The surface that this nanobody covers on its target, an archaeal 4a-hydroxytetrahydrobiopterin dehydratase, is a set of strands and their adjoining loops. It offers a patch of aromatic and small nonpolar side chains, a polar and partly acidic stretch, and backbone groups open to hydrogen bonding.

Target sequence: MKPQNAKRKAKTTATFGVEDISLADEDCVPNVTGKQKLSTDEAQALLGQINPQWSIEDQPCIQRAFSFPDFATALAFVVKAGAVCEEQNHHADFQLGWGFAVVKIWSHDAGGLTRSDFILAAKIDLI

Starting nanobody: QVQLVESGGGLVQAGASLRLSCAASGSGVNFKNSRLGWYRQAPGKQRELVAAILVADDYANYADSVKGRFTISRDRAKNMVYLQMNSLKPEDTAVYYCNFEDFKSSGTEESWGQGTQVTVSS

All structures here are predicted, and every change in binding comes from a computational model's assessment of them, not from measurement. Residues are numbered sequentially along each chain, without an antibody scheme. Each mutant is made from the running best and compared with it.

## Mutant 1: position 35

Arg35 to Phe replaces a CDR1 residue that hydrogen-bonds to the backbone of target Trp98 and lies against target Phe100. For this mutation, predicted binding is far lower. The model finds no reliable placement for the binder, so no contacts explain the drop, though the ring cannot make arginine's hydrogen bond.

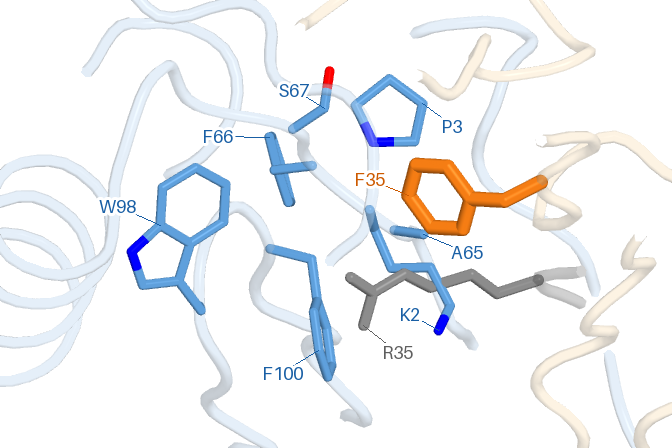
Arg35 to Phe, with the old side chain gray, the new one orange, and target residues including Trp98 and Phe100 blue. Each close-up shows one of several predicted models, with close polar atoms joined by dashes; only those that persist from model to model count as bonds in the text.

## Mutant 2: position 107

Gly107 to Arg alters a CDR3 residue that only grazes target Lys104. If it is introduced, the computed verdict is impairment. Arginine also just grazes the lysine, while binder Asn61 loses its bond to the backbone of target Phe68. Repulsion between the positive charges may contribute.

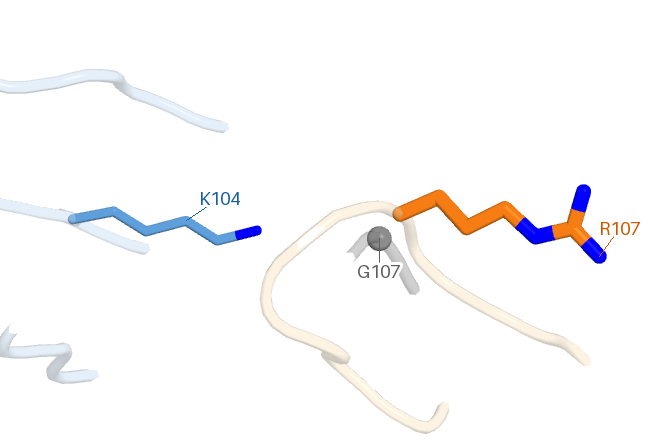
Gly107 to Arg beside target Lys104.

## Mutant 3: positions 35, 59, 104 and 108

Arg35 to Leu comes with Tyr59 to Lys, Lys104 to Leu and Thr108 to Ser. On the target, the arginine meets Trp98 and Phe100, the tyrosine covers Ser67, Phe68 and Pro69, the lysine's backbone bonds to the target's own Lys104, and the threonine bonds to Gln95. Once all four are introduced, the modelled interaction weakens greatly. No dependable complex emerges, and the blame cannot be divided.

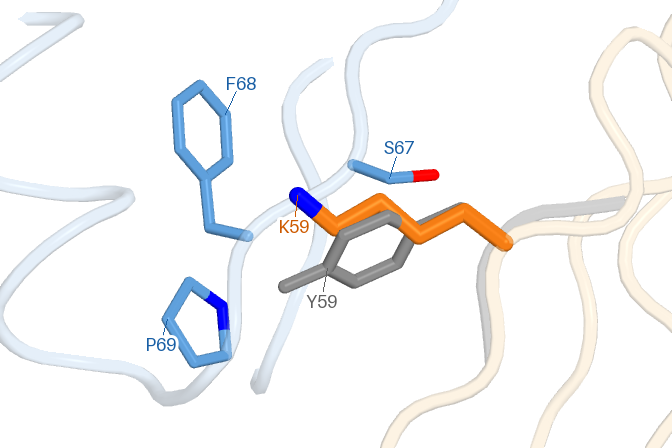
Tyr59 to Lys, overlaid on the earlier pose, with target Ser67, Phe68 and Pro69.

## Mutant 4: positions 101 and 105

Glu101 to Arg and Ser105 to Gly change CDR3, where the glutamate brushes target Phe100 and the serine's backbone bonds to target Lys104. Under this variant, interaction is predicted to be favoured, and it becomes the running best. Both contacts persist, and binder Ser106 now rests on target Gln59. Altered charge or a more pliable loop could be responsible.

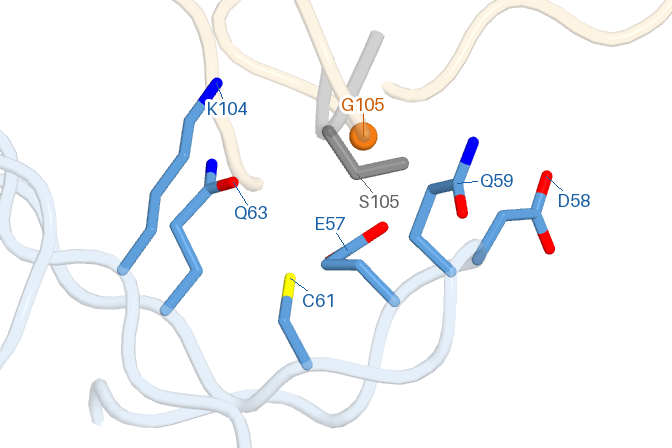
Ser105 to Gly near target Asp58, Gln59 and Lys104.

## Mutant 5: positions 35 and 61

Arg35 to Val and Asn61 to Leu replace two partners of target Trp98, the second of them in CDR2. For this pair, expected binding is much lower, and the binder's placement becomes uncertain. Neither new side chain can hydrogen-bond to the target backbone, which may matter.

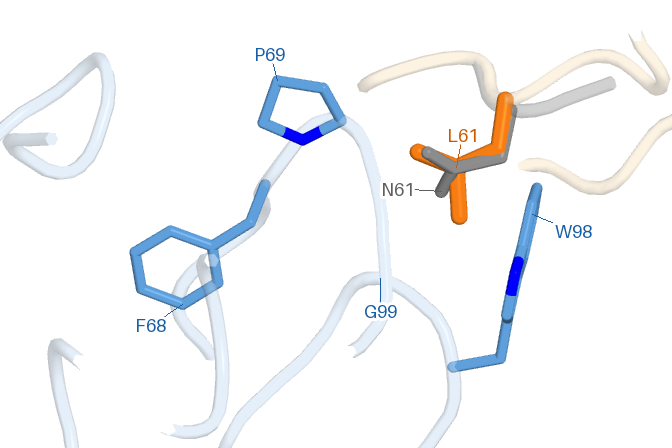
Asn61 to Leu among target Phe68, Pro69, Trp98 and Gly99.

## Mutant 6: position 104

Binder Lys104 to Leu now comes alone. In the running best, this lysine lightly touches target Glu57, Asp58, Gln63 and Lys104. If leucine is introduced, the predicted verdict is severe impairment, with no settled binding mode. Light as its contacts are, the lysine's charge plausibly complements the two acids.

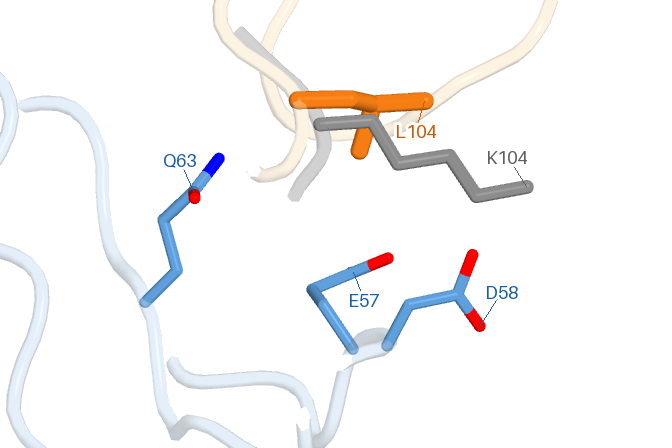
Binder Lys104 to Leu near target Glu57, Asp58 and Gln63.

## Mutant 7: positions 57, 59, 104 and 105

Asp57 to Gln and Tyr59 to Gln accompany Lys104 to Glu and Gly105 to Glu. The old CDR2 pair contacts target Ser67, and the old CDR3 pair meets target Lys104. Once these are introduced, the computed interaction weakens sharply, and the model cannot place the binder convincingly. New acids near target Glu57 and Asp58 are one possible cause among several.

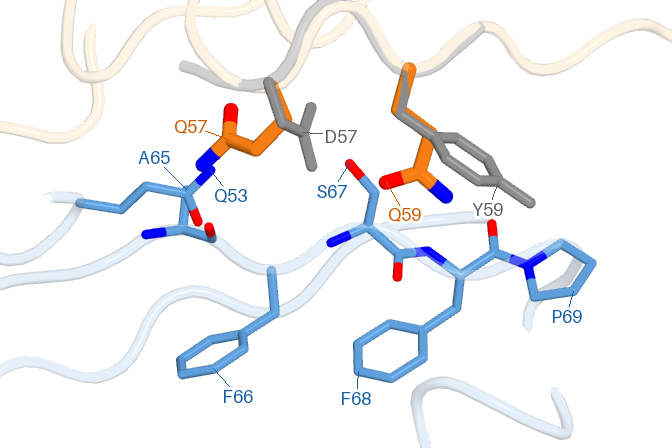
Asp57 to Gln and Tyr59 to Gln, overlaid on the earlier pose, with target Gln53, Ser67 and Phe68.

## Mutant 8: position 102

Asp102 to Leu changes a CDR3 residue with no lasting target contact. Under this variant, modelled interaction is favoured, and the mutation is carried forward. Leucine makes no lasting contact either, but binder Asn61 gains packing against target Pro69 and a bond to the Gly99 backbone, while binder Ser106 trades target Gln59 for a bond to Asp58. The effect seems indirect, perhaps through loop shape or reduced negative charge.

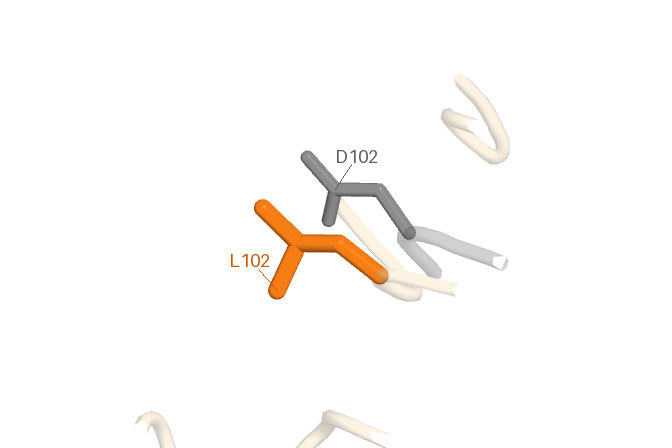
Asp102 to Leu, with no target residue near enough to draw.

## Mutant 9: position 59

Tyr59 to Thr removes a ring lying on target Ser67 and Phe68. For this mutation, predicted binding is far lower. No trustworthy arrangement results, suggesting that this version of the binder depends on the ring's packing.

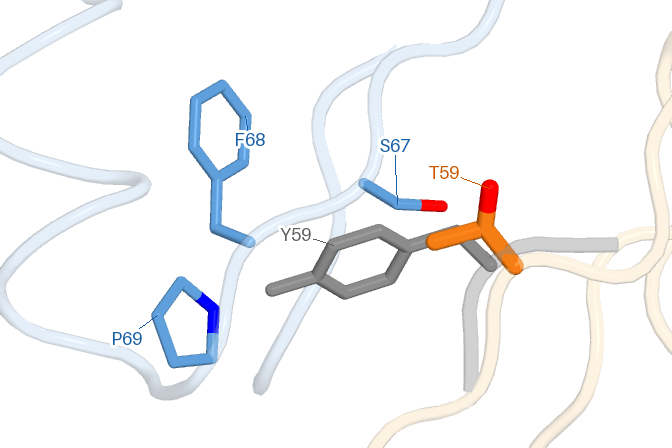
Tyr59 to Thr, overlaid on the earlier pose, with target Ser67, Phe68 and Pro69.

## Mutant 10: positions 54 and 106

Leu54 to Phe enlarges a side chain resting on target Ala65, and Ser106 to Leu removes a hydroxyl bonded to target Asp58. If both are introduced, the computed verdict is heavy impairment, leaving the complex ill defined. Crowding or the lost bond could each account for it.

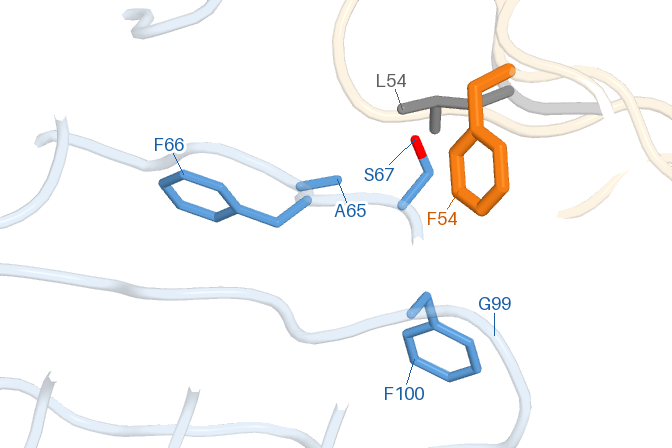
Leu54 to Phe beside target Ala65, Phe66 and Ser67.

## Mutant 11: position 59

Tyr59 to Trp enlarges the ring over target Ser67 and Phe68. Once it is introduced, the predicted interaction weakens. Tryptophan touches target Ser67 and Pro69, and binder Gly105 and Ser106 each lose a bond to target Asp58. The bulkier ring may shift the binder at CDR3's expense.

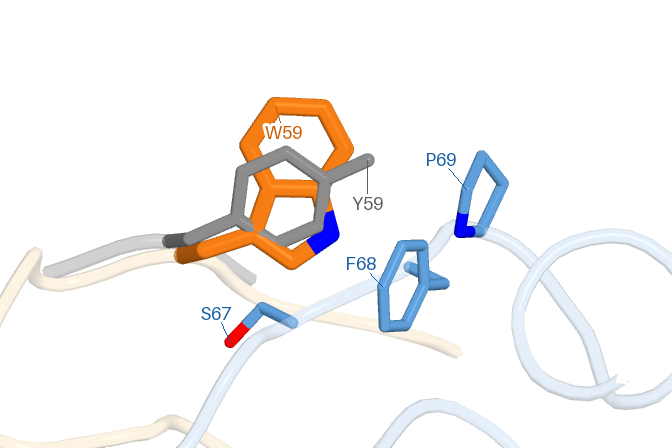
Tyr59 to Trp with target Ser67, Phe68 and Pro69.

## Mutant 12: position 35

Arg35 to Phe returns, with the arginine still bonded to the backbone of target Trp98 and lying against Phe100. Under this variant, interaction is expected to be favoured, giving a new running best. The ring settles on target Ala65 and Phe100, a plausible nonpolar match. Binder Leu54 and Asp57 gain contacts, although Thr108 loses its bond to target Gln95. The contrast with mutant 1 suggests that the intervening CDR3 mutations let the interface accept the ring.

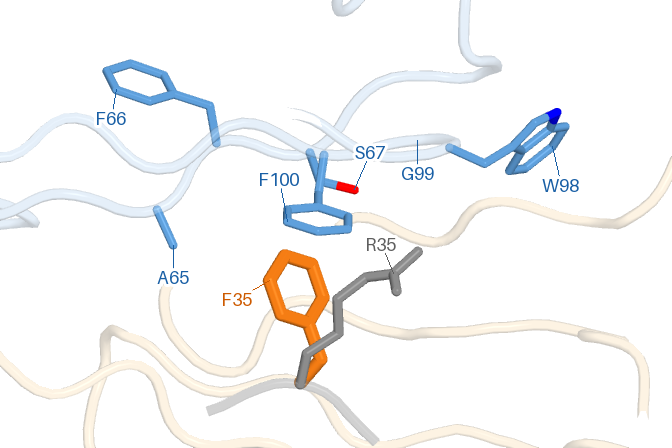
Arg35 to Phe among target Ala65, Trp98 and Phe100.

## Mutant 13: position 59

Tyr59 to Phe takes the hydroxyl from the ring on target Ser67 and Phe68. For this mutation, modelled binding is about steady, and tyrosine stays. Phenylalanine keeps both contacts and adds target Pro69, so the hydroxyl appears to contribute little.

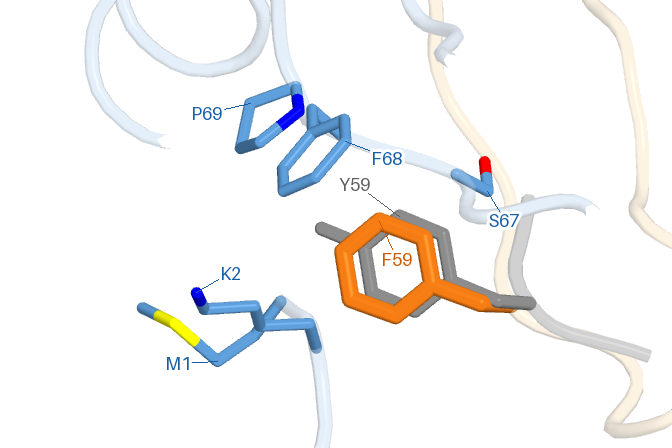
Tyr59 to Phe with target Ser67, Phe68 and Pro69.

## Mutant 14: position 56

Ala56 to Ser adds a hydroxyl where CDR2 leans on target Gln53. If it is introduced, the predicted verdict is essentially no change, and alanine stays. Serine hydrogen-bonds to that glutamine, perhaps merely replacing bonds to water.

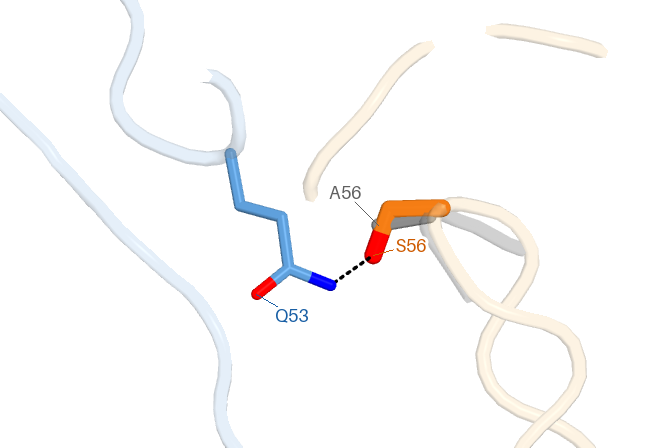
Ala56 to Ser beside target Gln53.

## Mutant 15: positions 31, 59, 105 and 106

Phe31 to Ser, Tyr59 to Thr, Gly105 to Ser and Ser106 to Asp come together. The phenylalanine has no stable target contact, the tyrosine covers target Ser67 and Phe68, the glycine's backbone bonds to target Asp58 and Lys104, and the serine bonds to that same aspartate. Once all four are introduced, the computed interaction strengthens, and this becomes the running best.

Ser31 and Asp106 make no stable contact, Thr59 only skims target Ser67, and Ser105 keeps the bond to target Lys104. Binder Asn33 exchanges a bond to the target's Ala65 backbone for one to Gln63. These contacts do not explain the gain, and no single mutation can claim it, but threonine is tolerated here as it is not in mutant 9.

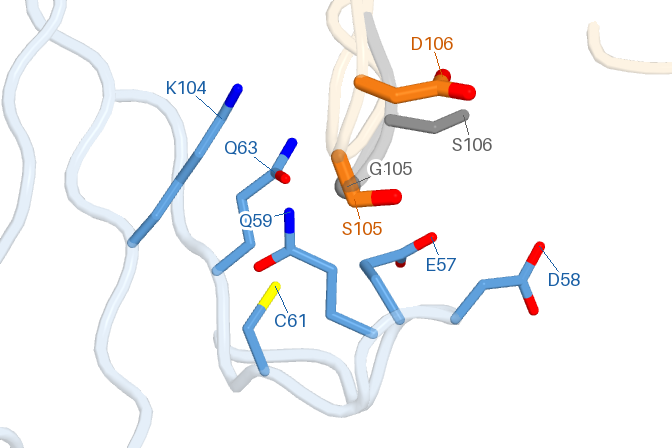
Gly105 to Ser and Ser106 to Asp near target Asp58, Gln59 and Lys104.

## Mutant 16: position 57

Asp57 to Gly removes a side chain that touches and hydrogen-bonds to target Gln53. Under this variant, predicted interaction is strongly disfavoured, and no clear docking remains. Glycine probably costs an anchor and may also loosen CDR2.

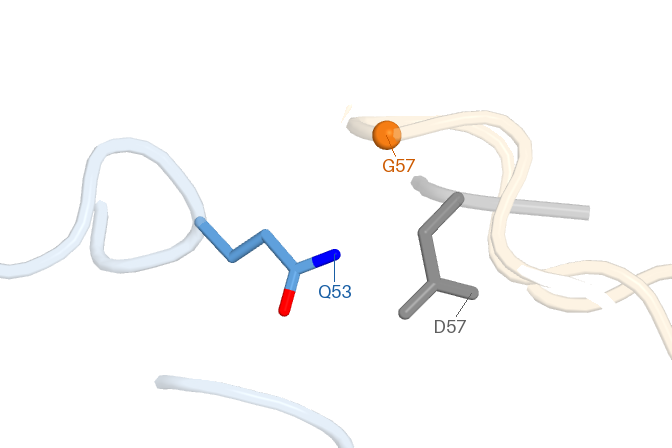
Asp57 to Gly beside target Gln53.

## Mutant 17: position 59

Thr59 to Lys lengthens a residue that scarcely reaches target Ser67. For this mutation, computed binding is roughly steady, and threonine stays. Lysine bonds to that serine through its backbone, so its side chain seems to add little.

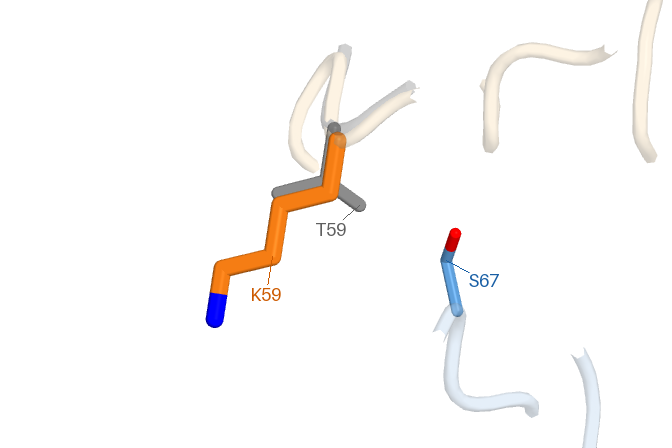
Thr59 to Lys beside target Ser67.

## Mutant 18: position 35

Phe35 to Tyr adds a hydroxyl to the ring now resting on target Ser67 and Phe100. If it is introduced, the modelled verdict is impairment. Tyrosine lies against target Ala65 and Phe100 and bonds to the Phe66 backbone, but that bond may not repay the cost of stripping water from the hydroxyl.

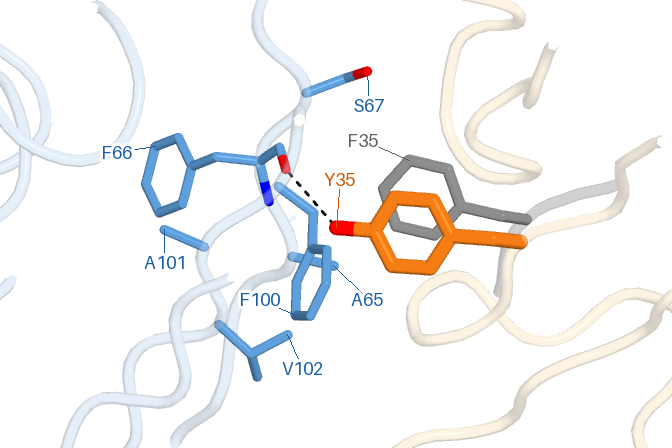
Phe35 to Tyr among target Ala65, Phe66, Ser67 and Phe100.

## What the predictions favour

The overall best is mutant 15, predicted to bind far better than the start. It carries Ser31, Phe35, Thr59, Arg101, Leu102 and Asp106, with position 105 restored to serine.

Final sequence: QVQLVESGGGLVQAGASLRLSCAASGSGVNSKNSFLGWYRQAPGKQRELVAAILVADDTANYADSVKGRFTISRDRAKNMVYLQMNSLKPEDTAVYYCNFRLFKSDGTEESWGQGTQVTVSS

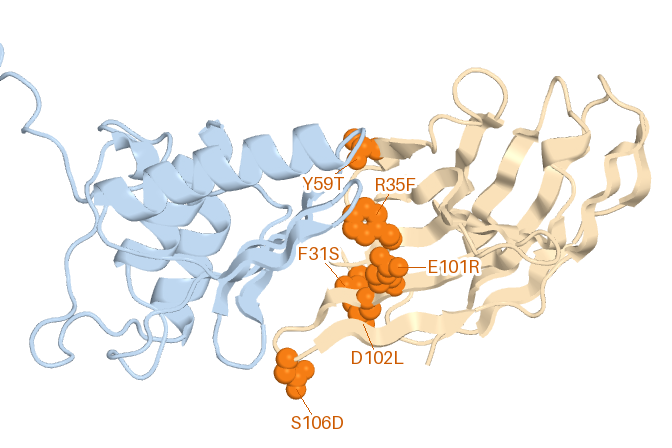
The final complex, with the target pale blue, the binder pale orange, and side chains that differ from the start as orange spheres.

The predictions favour nonpolar side chains over the target's nonpolar patch: binder Phe35 and Phe103 on target Phe100, Leu54 on target Ala65, and framework Leu49 on target Trp98. Phenylalanine at 35 outperforms tyrosine, but beats arginine only after CDR3 has changed, including the loss of its acids at 101 and 102.

Around this patch, the favoured design uses polar anchors. Binder Lys32 bonds to the backbone of target Pro52 and Trp54, Asn33 to target Ser55, Glu57 and Gln63, Asp57 to target Gln53, and Asn61 to the backbone of target Phe68 and Gly99. The CDR3 backbone holds target Gln63 and Lys104.

In the binder, the predictions argue against glycine at 57, tryptophan at 59, leucine in place of Lys104, and arginine at 107. An added hydrogen bond is not enough to improve predicted binding, and the side chains that suit positions 35 and 59 depend on the rest of the binder.